The target is U6 snRNA phosphodiesterase 1, taken here as this sequence: MREDFLDLLDMLLAHAQTYVPRLVQMEAFHVSLSQSVVLRHHWIVPFVQALKDRLASFQRFFFTANRVKIYTNQEKTRTFVGLEVTSGHPQFLDLVLEVDRVMEEFDLTTFYQDPSFHVSLAWCVGDARLQLEGRCLRELQNIVDEFEDPEMVLRAHAEQVRCKSGNKFFSMPLK

Our starting design is a minibinder of 79 residues: MKKISDEDVDFEPFMKQPSLINFIAFLREQGFSNEEIFEIALEEFPEIIKELLEKHSREEIILVISSLFKVKFNPIVPQ

Structure prediction before any mutation:
Amino acid sequence: MREDFLDLLDMLLAHAQTYVPRLVQMEAFHVSLSQSVVLRHHWIVPFVQALKDRLASFQRFFFTANRVKIYTNQEKTRTFVGLEVTSGHPQFLDLVLEVDRVMEEFDLTTFYQDPSFHVSLAWCVGDARLQLEGRCLRELQNIVDEFEDPEMVLRAHAEQVRCKSGNKFFSMPLK
Amino acid sequence: MKKISDEDVDFEPFMKQPSLINFIAFLREQGFSNEEIFEIALEEFPEIIKELLEKHSREEIILVISSLFKVKFNPIVPQ
Repeated sequence: MREDFLDLLDMLLAHAQTYVPRLVQMEAFHVSLSQSVVLRHHWIVPFVQALKDRLASFQRFFFTANRVKIYTNQEKTRTFVGLEVTSGHPQFLDLVLEVDRVMEEFDLTTFYQDPSFHVSLAWCVGDARLQLEGRCLRELQNIVDEFEDPEMVLRAHAEQVRCKSGNKFFSMPLK
Repeated sequence: MKKISDEDVDFEPFMKQPSLINFIAFLREQGFSNEEIFEIALEEFPEIIKELLEKHSREEIILVISSLFKVKFNPIVPQ
């Protein structure tokens, strides 16, 4: 875990909690490339192999996620504070297209239309958008923008993709 | 101990429950075990889970929970 990122996360969480005290830090950080689905255990290895074959020629790329945004799930029963990808969106779209082709081969639901690529940092129960959007969001964005060396902290290199099946991870390197 | 194959379990009733699937996936991300996820889902979606239990065993439902799958990128080293 990068220490500079954790410092920024602590600052963002502490500030957002002054508006919504029940916010808690996410246990893990990721960018979704598919919807969550159920996949039979005996299809996992074939799926991973098919995706590895497609991604072997996919160029690695750099991306930056520095725009603070507030998200909800479809049912609006959970609210998330996240960082939206602001550089690298076309590459993430191309990546999702490759993932979607394998999803279709396995008769699985493809990703959302017009997707948002983001990393969720914190969440709470309920719909807290009124409390978090507007003033709070602007203040959170100022914290990100004024953080020491944000280009070093919020820029990442996409080198591999992972599948999570239950509690197991499978890694597929990019070119 | 009985061992069941996921080939013998009908996944279709679970695939029709996107709110349940998304809730289960979220609990997985928070580190809950399959058994814990089942118990929490029973509390939060009691009508859906009880209906599934009319046609499936607890072990079959837990098998489906263990079959959750997602493709993602981890920009920050987890754990």

The binder lays a short strand between target residues 31–39 and 162–166, pairing backbones with both and setting its F69, V71 and F73 against largely hydrophobic surfaces. Its tail reaches the target's N-terminus, its opening loop lies along target V38 to H42, and its second helix faces target R78, F80 and W123. Every structure and outcome here is computed; none is measured. We compare each design with the best so far, which we call the reference.

We begin with E29->A, in the second helix, where the glutamate only brushes target E27, H30 and K164. This binder is predicted to bind far more weakly than the reference. Alanine keeps just a faint contact with target E27. Such light contacts hardly explain the loss, though an acid near target K164 may supply useful attraction.

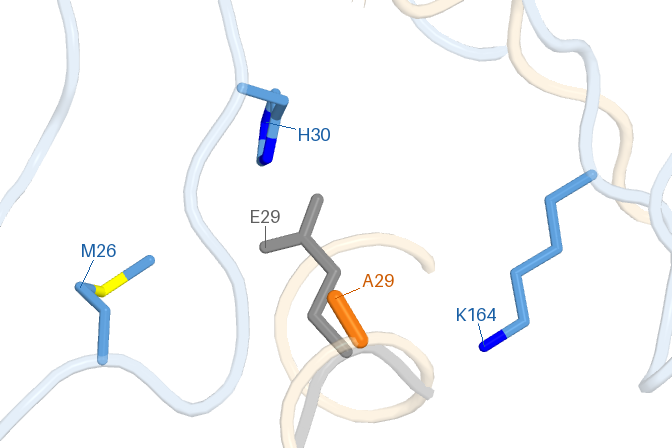
E29->A is shown near target M26, H30 and K164, with the old side chain gray, the new one orange and target residues blue. Each close-up shows one of several predicted models, with close polar atoms joined by dashes; the text follows the consensus of the predictions, so the two can differ.

On the same helix, F26->W enlarges a ring that rests on target R78, F80 and W123. This form is expected to grip the target much less tightly. Tryptophan meets the same partners, so its extra bulk may simply fit them less well.

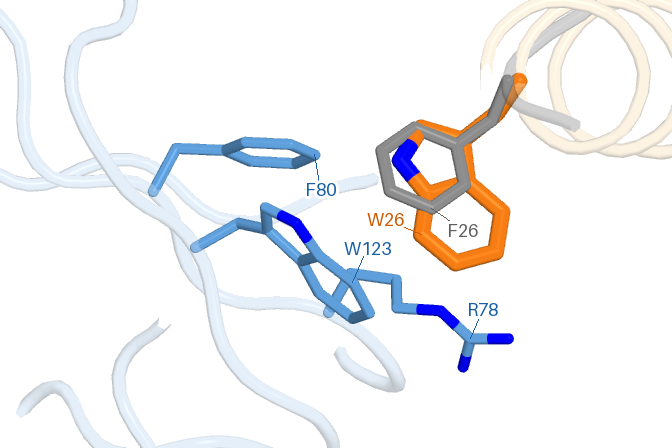
F26->W is shown against target R78, F80 and W123.

In the tail, I76->Y replaces a side chain lying against target M1, F5 and F29. When it is introduced, the modelled complex is tighter, and this design becomes the reference. Tyrosine keeps target F5, reaches L154 and A156, and hydrogen-bonds to the L154 backbone. A longer side chain with a polar tip probably suits a hydrophobic patch with an available backbone group at its edge.

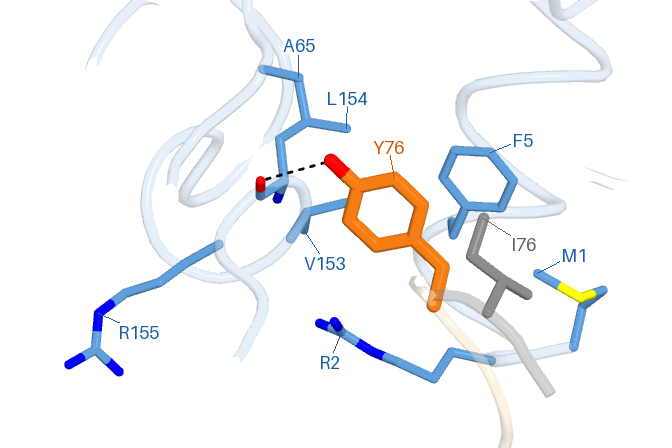
I76->Y is shown with target M1, F5 and L154.

F73->Y adds a hydroxyl to a ring nestled against target F63, H157 and A158. Introduced into the binder, it gives a predicted affinity that is severely compromised. No reliable binding arrangement emerges. Perhaps this site offers the hydroxyl neither room nor a partner.

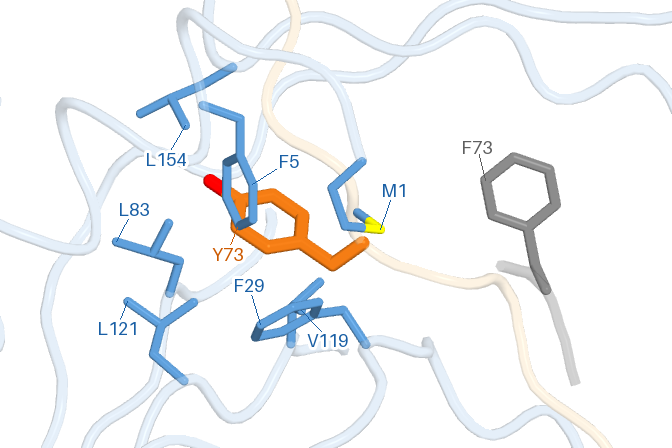
F73->Y is laid onto the earlier pose, near target F5, F29 and L154.

Next we evaluate D6->E, in the opening loop, where aspartate touches and hydrogen-bonds to target R40 and H41. This binder is computed to bind about as strongly as the reference, so D6 stays. Glutamate keeps those contacts and adds a hydrogen bond to target H41, whose value may be offset by the cost of ordering a longer side chain.

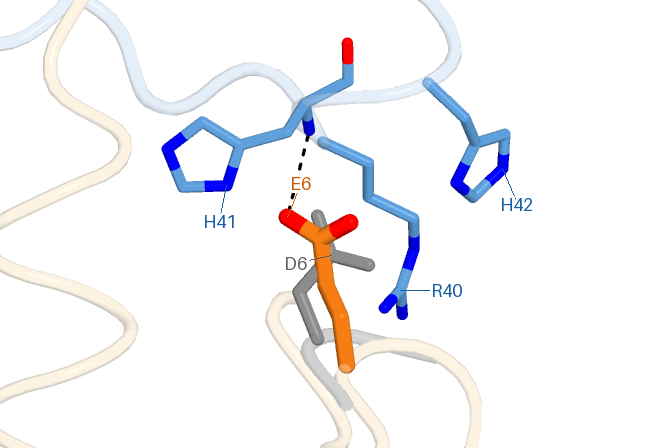
D6->E is shown beside target R40, H41 and H42.

Q30->M alters a second-helix residue that grazes target Q25, M26, E27 and W123. The methionine form is predicted to grip far less tightly, and its placement is uncertain. The polar amide may matter here, since it offers hydrogen bonds that methionine cannot match.

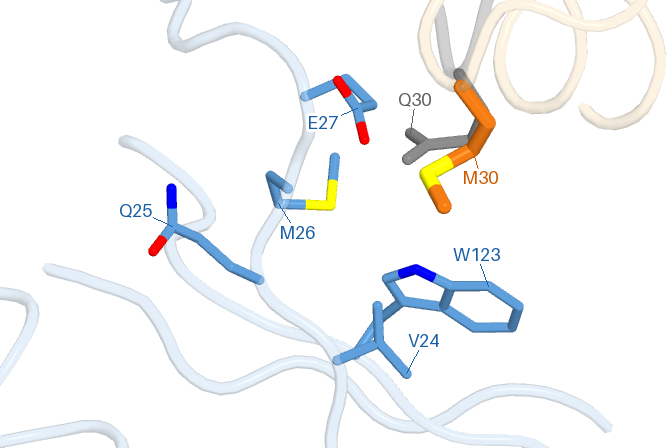
Q30->M is overlaid on the earlier pose, beside target M26, E27 and W123.

In the strand, K70->Y replaces a lysine that leans on target S32 and hydrogen-bonds to it. With this change the modelled complex is weaker. Tyrosine lies against target S36 and K164 and pairs backbones with K164, which apparently does not repay the loss at S32.

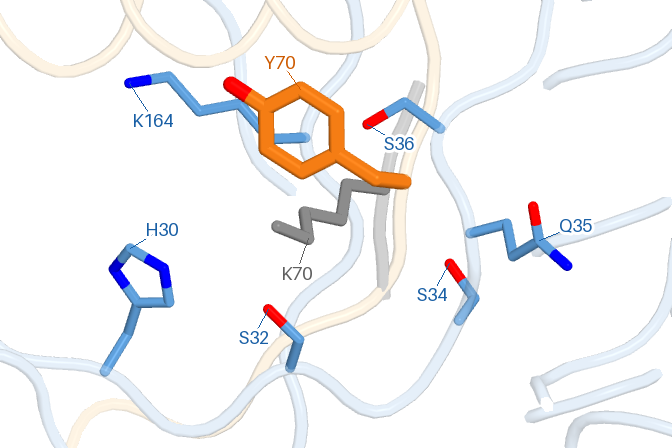
K70->Y is shown with target S32, S36 and K164.

P75->I removes a proline that sits against target H30 and F63. It gives a computed affinity that is greatly reduced. The binder docks differently, with isoleucine against target L33, F92, L95, A158 and V161, and its backbone paired with target V31, previously the partner of binder F73. Proline lacks a backbone NH, so it may help keep this segment in register.

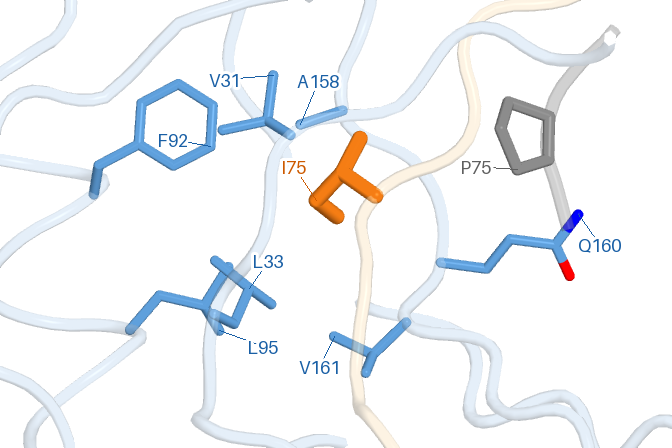
P75->I is shown near target V31, L33 and F92, with the old binder laid onto the new pose.

Now we evaluate Y76->V, replacing the tyrosine that reaches target F5, L154 and A156. This binder is expected to bind much more weakly than the reference. Valine rests only on target F29, and seems too short to span the patch as tyrosine, or even isoleucine, does.

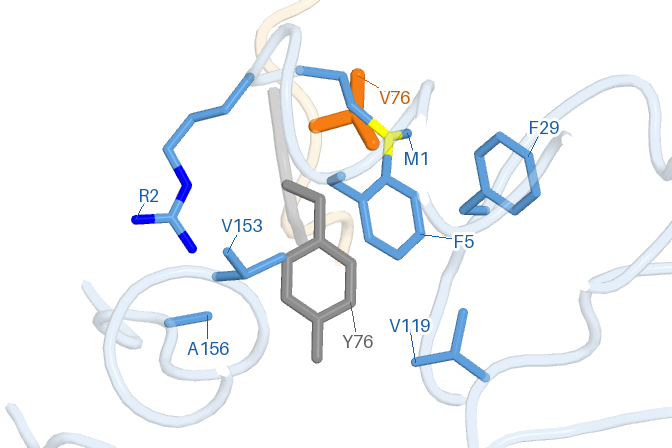
Y76->V is shown with target F5, F29 and A156.

F69->D and V77->M come together. The phenylalanine sits among target V37, L39, F47, C163 and S165, while the valine skims target R2. This form is predicted to grip far less tightly, with no dependable docking. A charge in that hydrophobic cluster is the likelier cause, but the two changes are not separated.

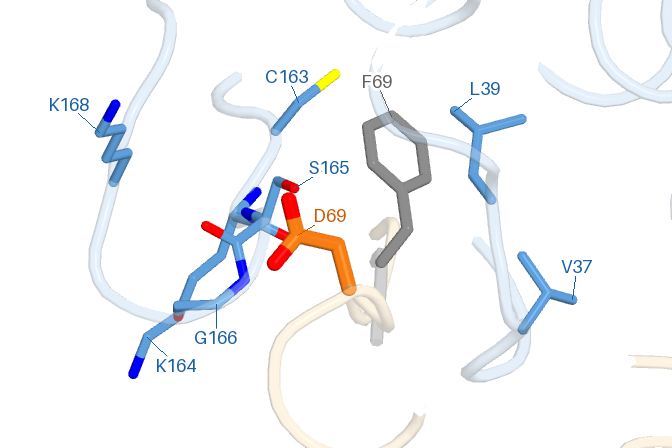
F69->D is laid onto the earlier pose, among target V37, L39 and C163.

Just before the strand, L68->K changes a leucine in glancing contact with target V37, V38 and K164 to G166. When lysine is introduced, the computed complex is far weaker and its geometry unclear. Those slight contacts explain little; leucine may support the binder's own shape, or target K164 may repel the new charge.

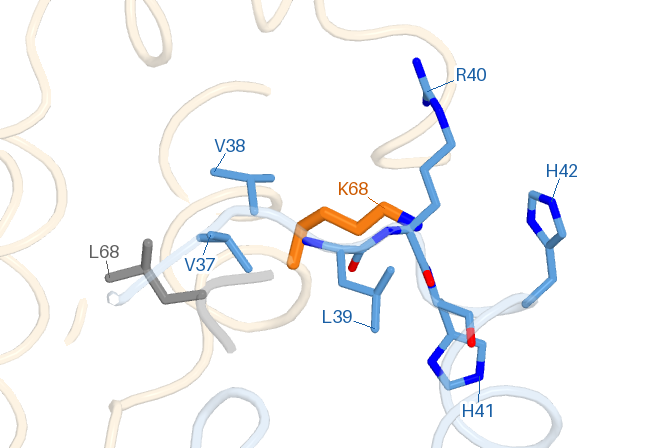
L68->K is overlaid on the earlier pose, near target V37, V38 and R40.

Back in the opening loop, F11->E replaces a ring lying on target V38 and R40. It gives a predicted affinity that is sharply lower, and the binder cannot be placed with confidence. An acid might seem a natural partner for arginine, but this spot appears to need a broad nonpolar face.

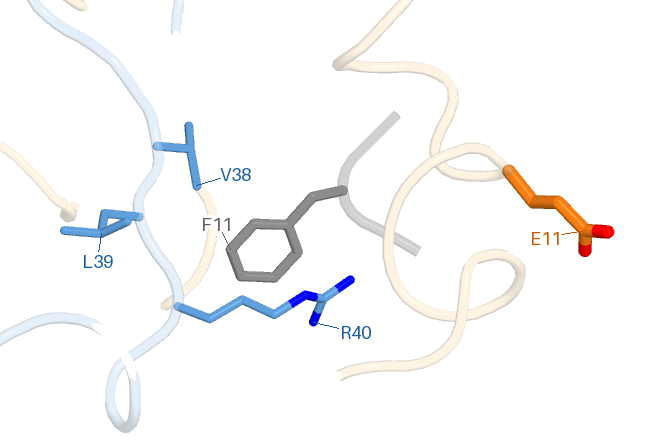
F11->E is laid onto the earlier pose, beside target V38, L39 and R40.

We also evaluate F11->D, exchanging that same ring on target V38 and R40 for a shorter acid. This binder is modelled as binding far more weakly than the reference, again without a settled position. Both acids probably suffer from losing the hydrophobic contact.

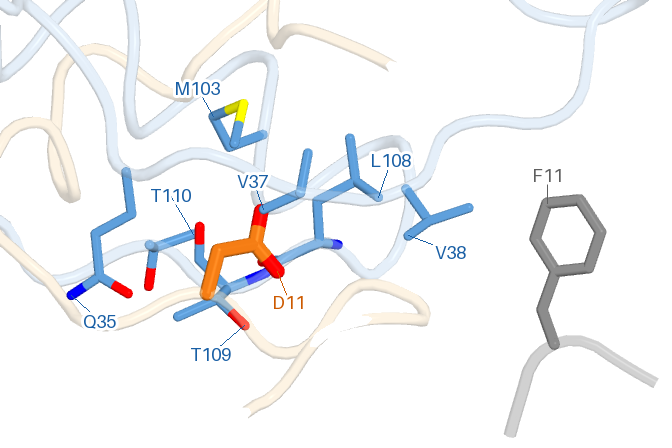
F11->D is overlaid on the earlier pose, near target V38, L108 and T109.

In the fifth helix, V64->K changes another neighbour of target V38. The lysine form is expected to grip much less tightly. Lysine finds no lasting partner, the binder shifts, and its D6 lets go of target R40 and H41. A compact nonpolar residue likely helps seat this side of the binder.

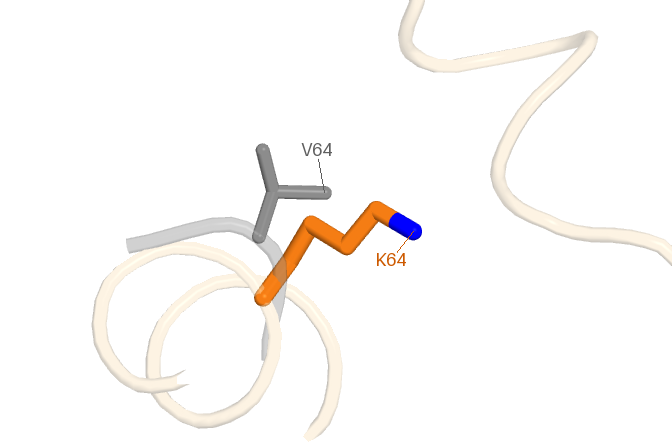
V64->K is shown with the old binder laid onto the new pose, and no target residue close enough to draw.

Y76->I comes paired with V77->E, replacing the tyrosine on target F5, L154 and A156 and the valine near target R2. With both introduced, the predicted complex is about as tight, and the reference stands. Isoleucine returns to target M1, F5 and F29, while glutamate lightly meets target R2, Q160 and R162. Since isoleucine trailed tyrosine earlier, an acid near those arginines may be compensating.

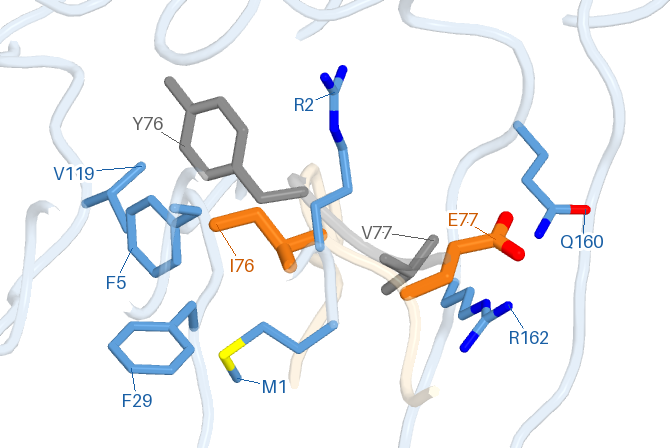
Y76->I and V77->E are shown with target R2, F5, F29 and R162.

Q30->F puts a ring where glutamine skirts target Q25 to E27 and W123. It gives a computed affinity that is heavily compromised, with no trustworthy structure to inspect. Together with methionine, this suggests that hydrophobic bulk is a poor substitute for the amide.

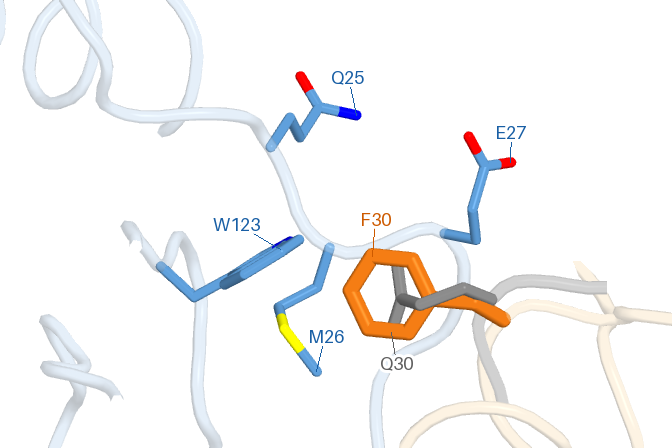
Q30->F is laid onto the earlier pose, beside target M26, E27 and W123.

We evaluate S67->H at the end of the fifth helix, where serine pairs its backbone with target L39. This binder is predicted to bind more strongly than the reference, and takes its place. Histidine preserves the pairing and settles against target L39, R40 and H41, so it probably helps by covering surface that serine cannot reach. Contacts also change elsewhere, with binder N22 gaining a hydrogen bond to target Q35 and binder D6 losing some packing.

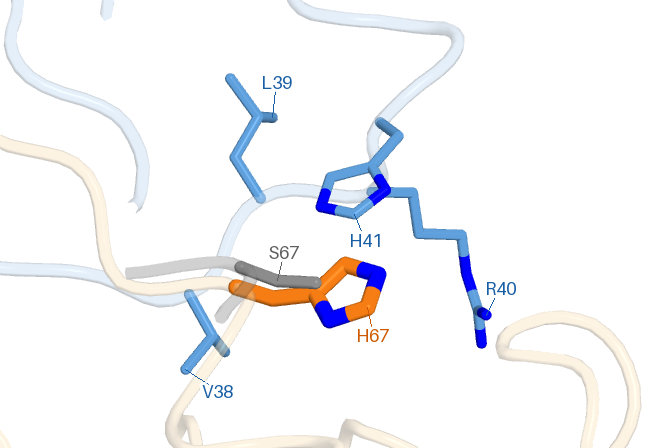
S67->H is shown against target L39, R40 and H41.

M15->N and E29->D arrive together. The first-helix methionine lightly touches target V38 and D107 to T109, and the glutamate grazes target E27 and H30. This form is predicted to grip more tightly, and both changes are kept. Asparagine hydrogen-bonds to the backbone of target V38 and, through its own backbone, to target T109, while aspartate forms a salt bridge with target K164. That bridge fits the earlier loss with alanine, but either change, or both, could account for the gain.

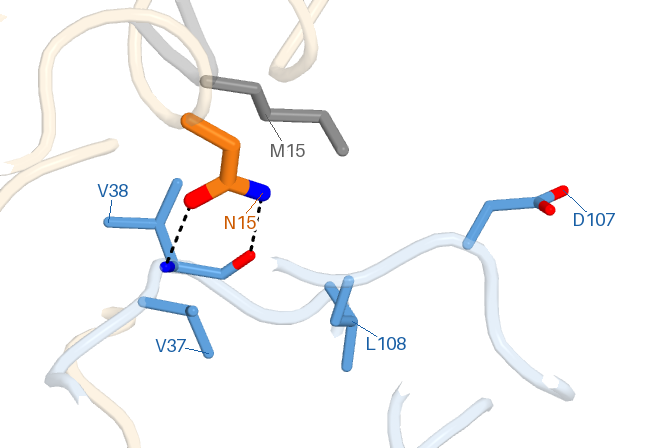
M15->N is shown with target V37, V38, D107 and L108.

The best design of the series thus carries M15->N, E29->D, S67->H and I76->Y. Its interface is modelled with confidence, and it is predicted to bind far more strongly than the start. Here is its sequence: MKKISDEDVDFEPFNKQPSLINFIAFLRDQGFSNEEIFEIALEEFPEIIKELLEKHSREEIILVISHLFKVKFNPYVPQ

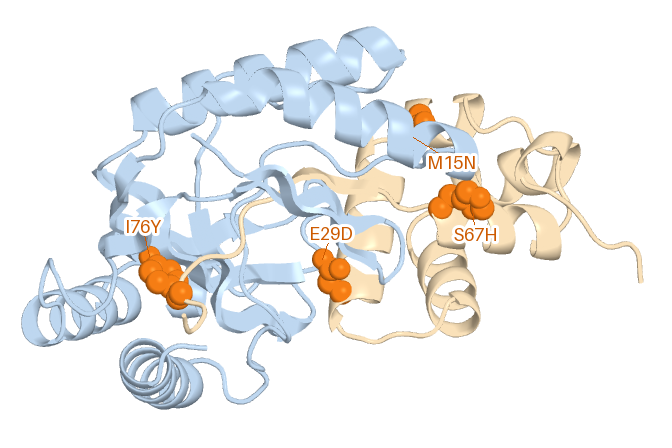
The whole final complex is shown with the target pale blue, the binder pale orange and the side chains that differ from the start as orange spheres.

So what does this target want? The predictions favor a binder with a backbone-paired segment carrying hydrophobic F69, V71 and F73, with K70 bonding to target S32, L68 just before and P75 just after. Around target V38 to H41, they favor nonpolar F11 and V64 and a histidine at 67, while either acid serves at 6. On the second helix they prefer phenylalanine at 26, glutamine at 30 and an acid at 29, with D29 and N15 supported only as a pair. In the tail they favor a tyrosine at 76, long enough to reach the backbone of target L154.

They argue against acids at binder position 11 and probably 69, lysine at 64 or 68, larger rings at 26 or 73, hydrophobic replacements at 30, tyrosine at 70, isoleucine at 75, and a side chain as short as valine at 76.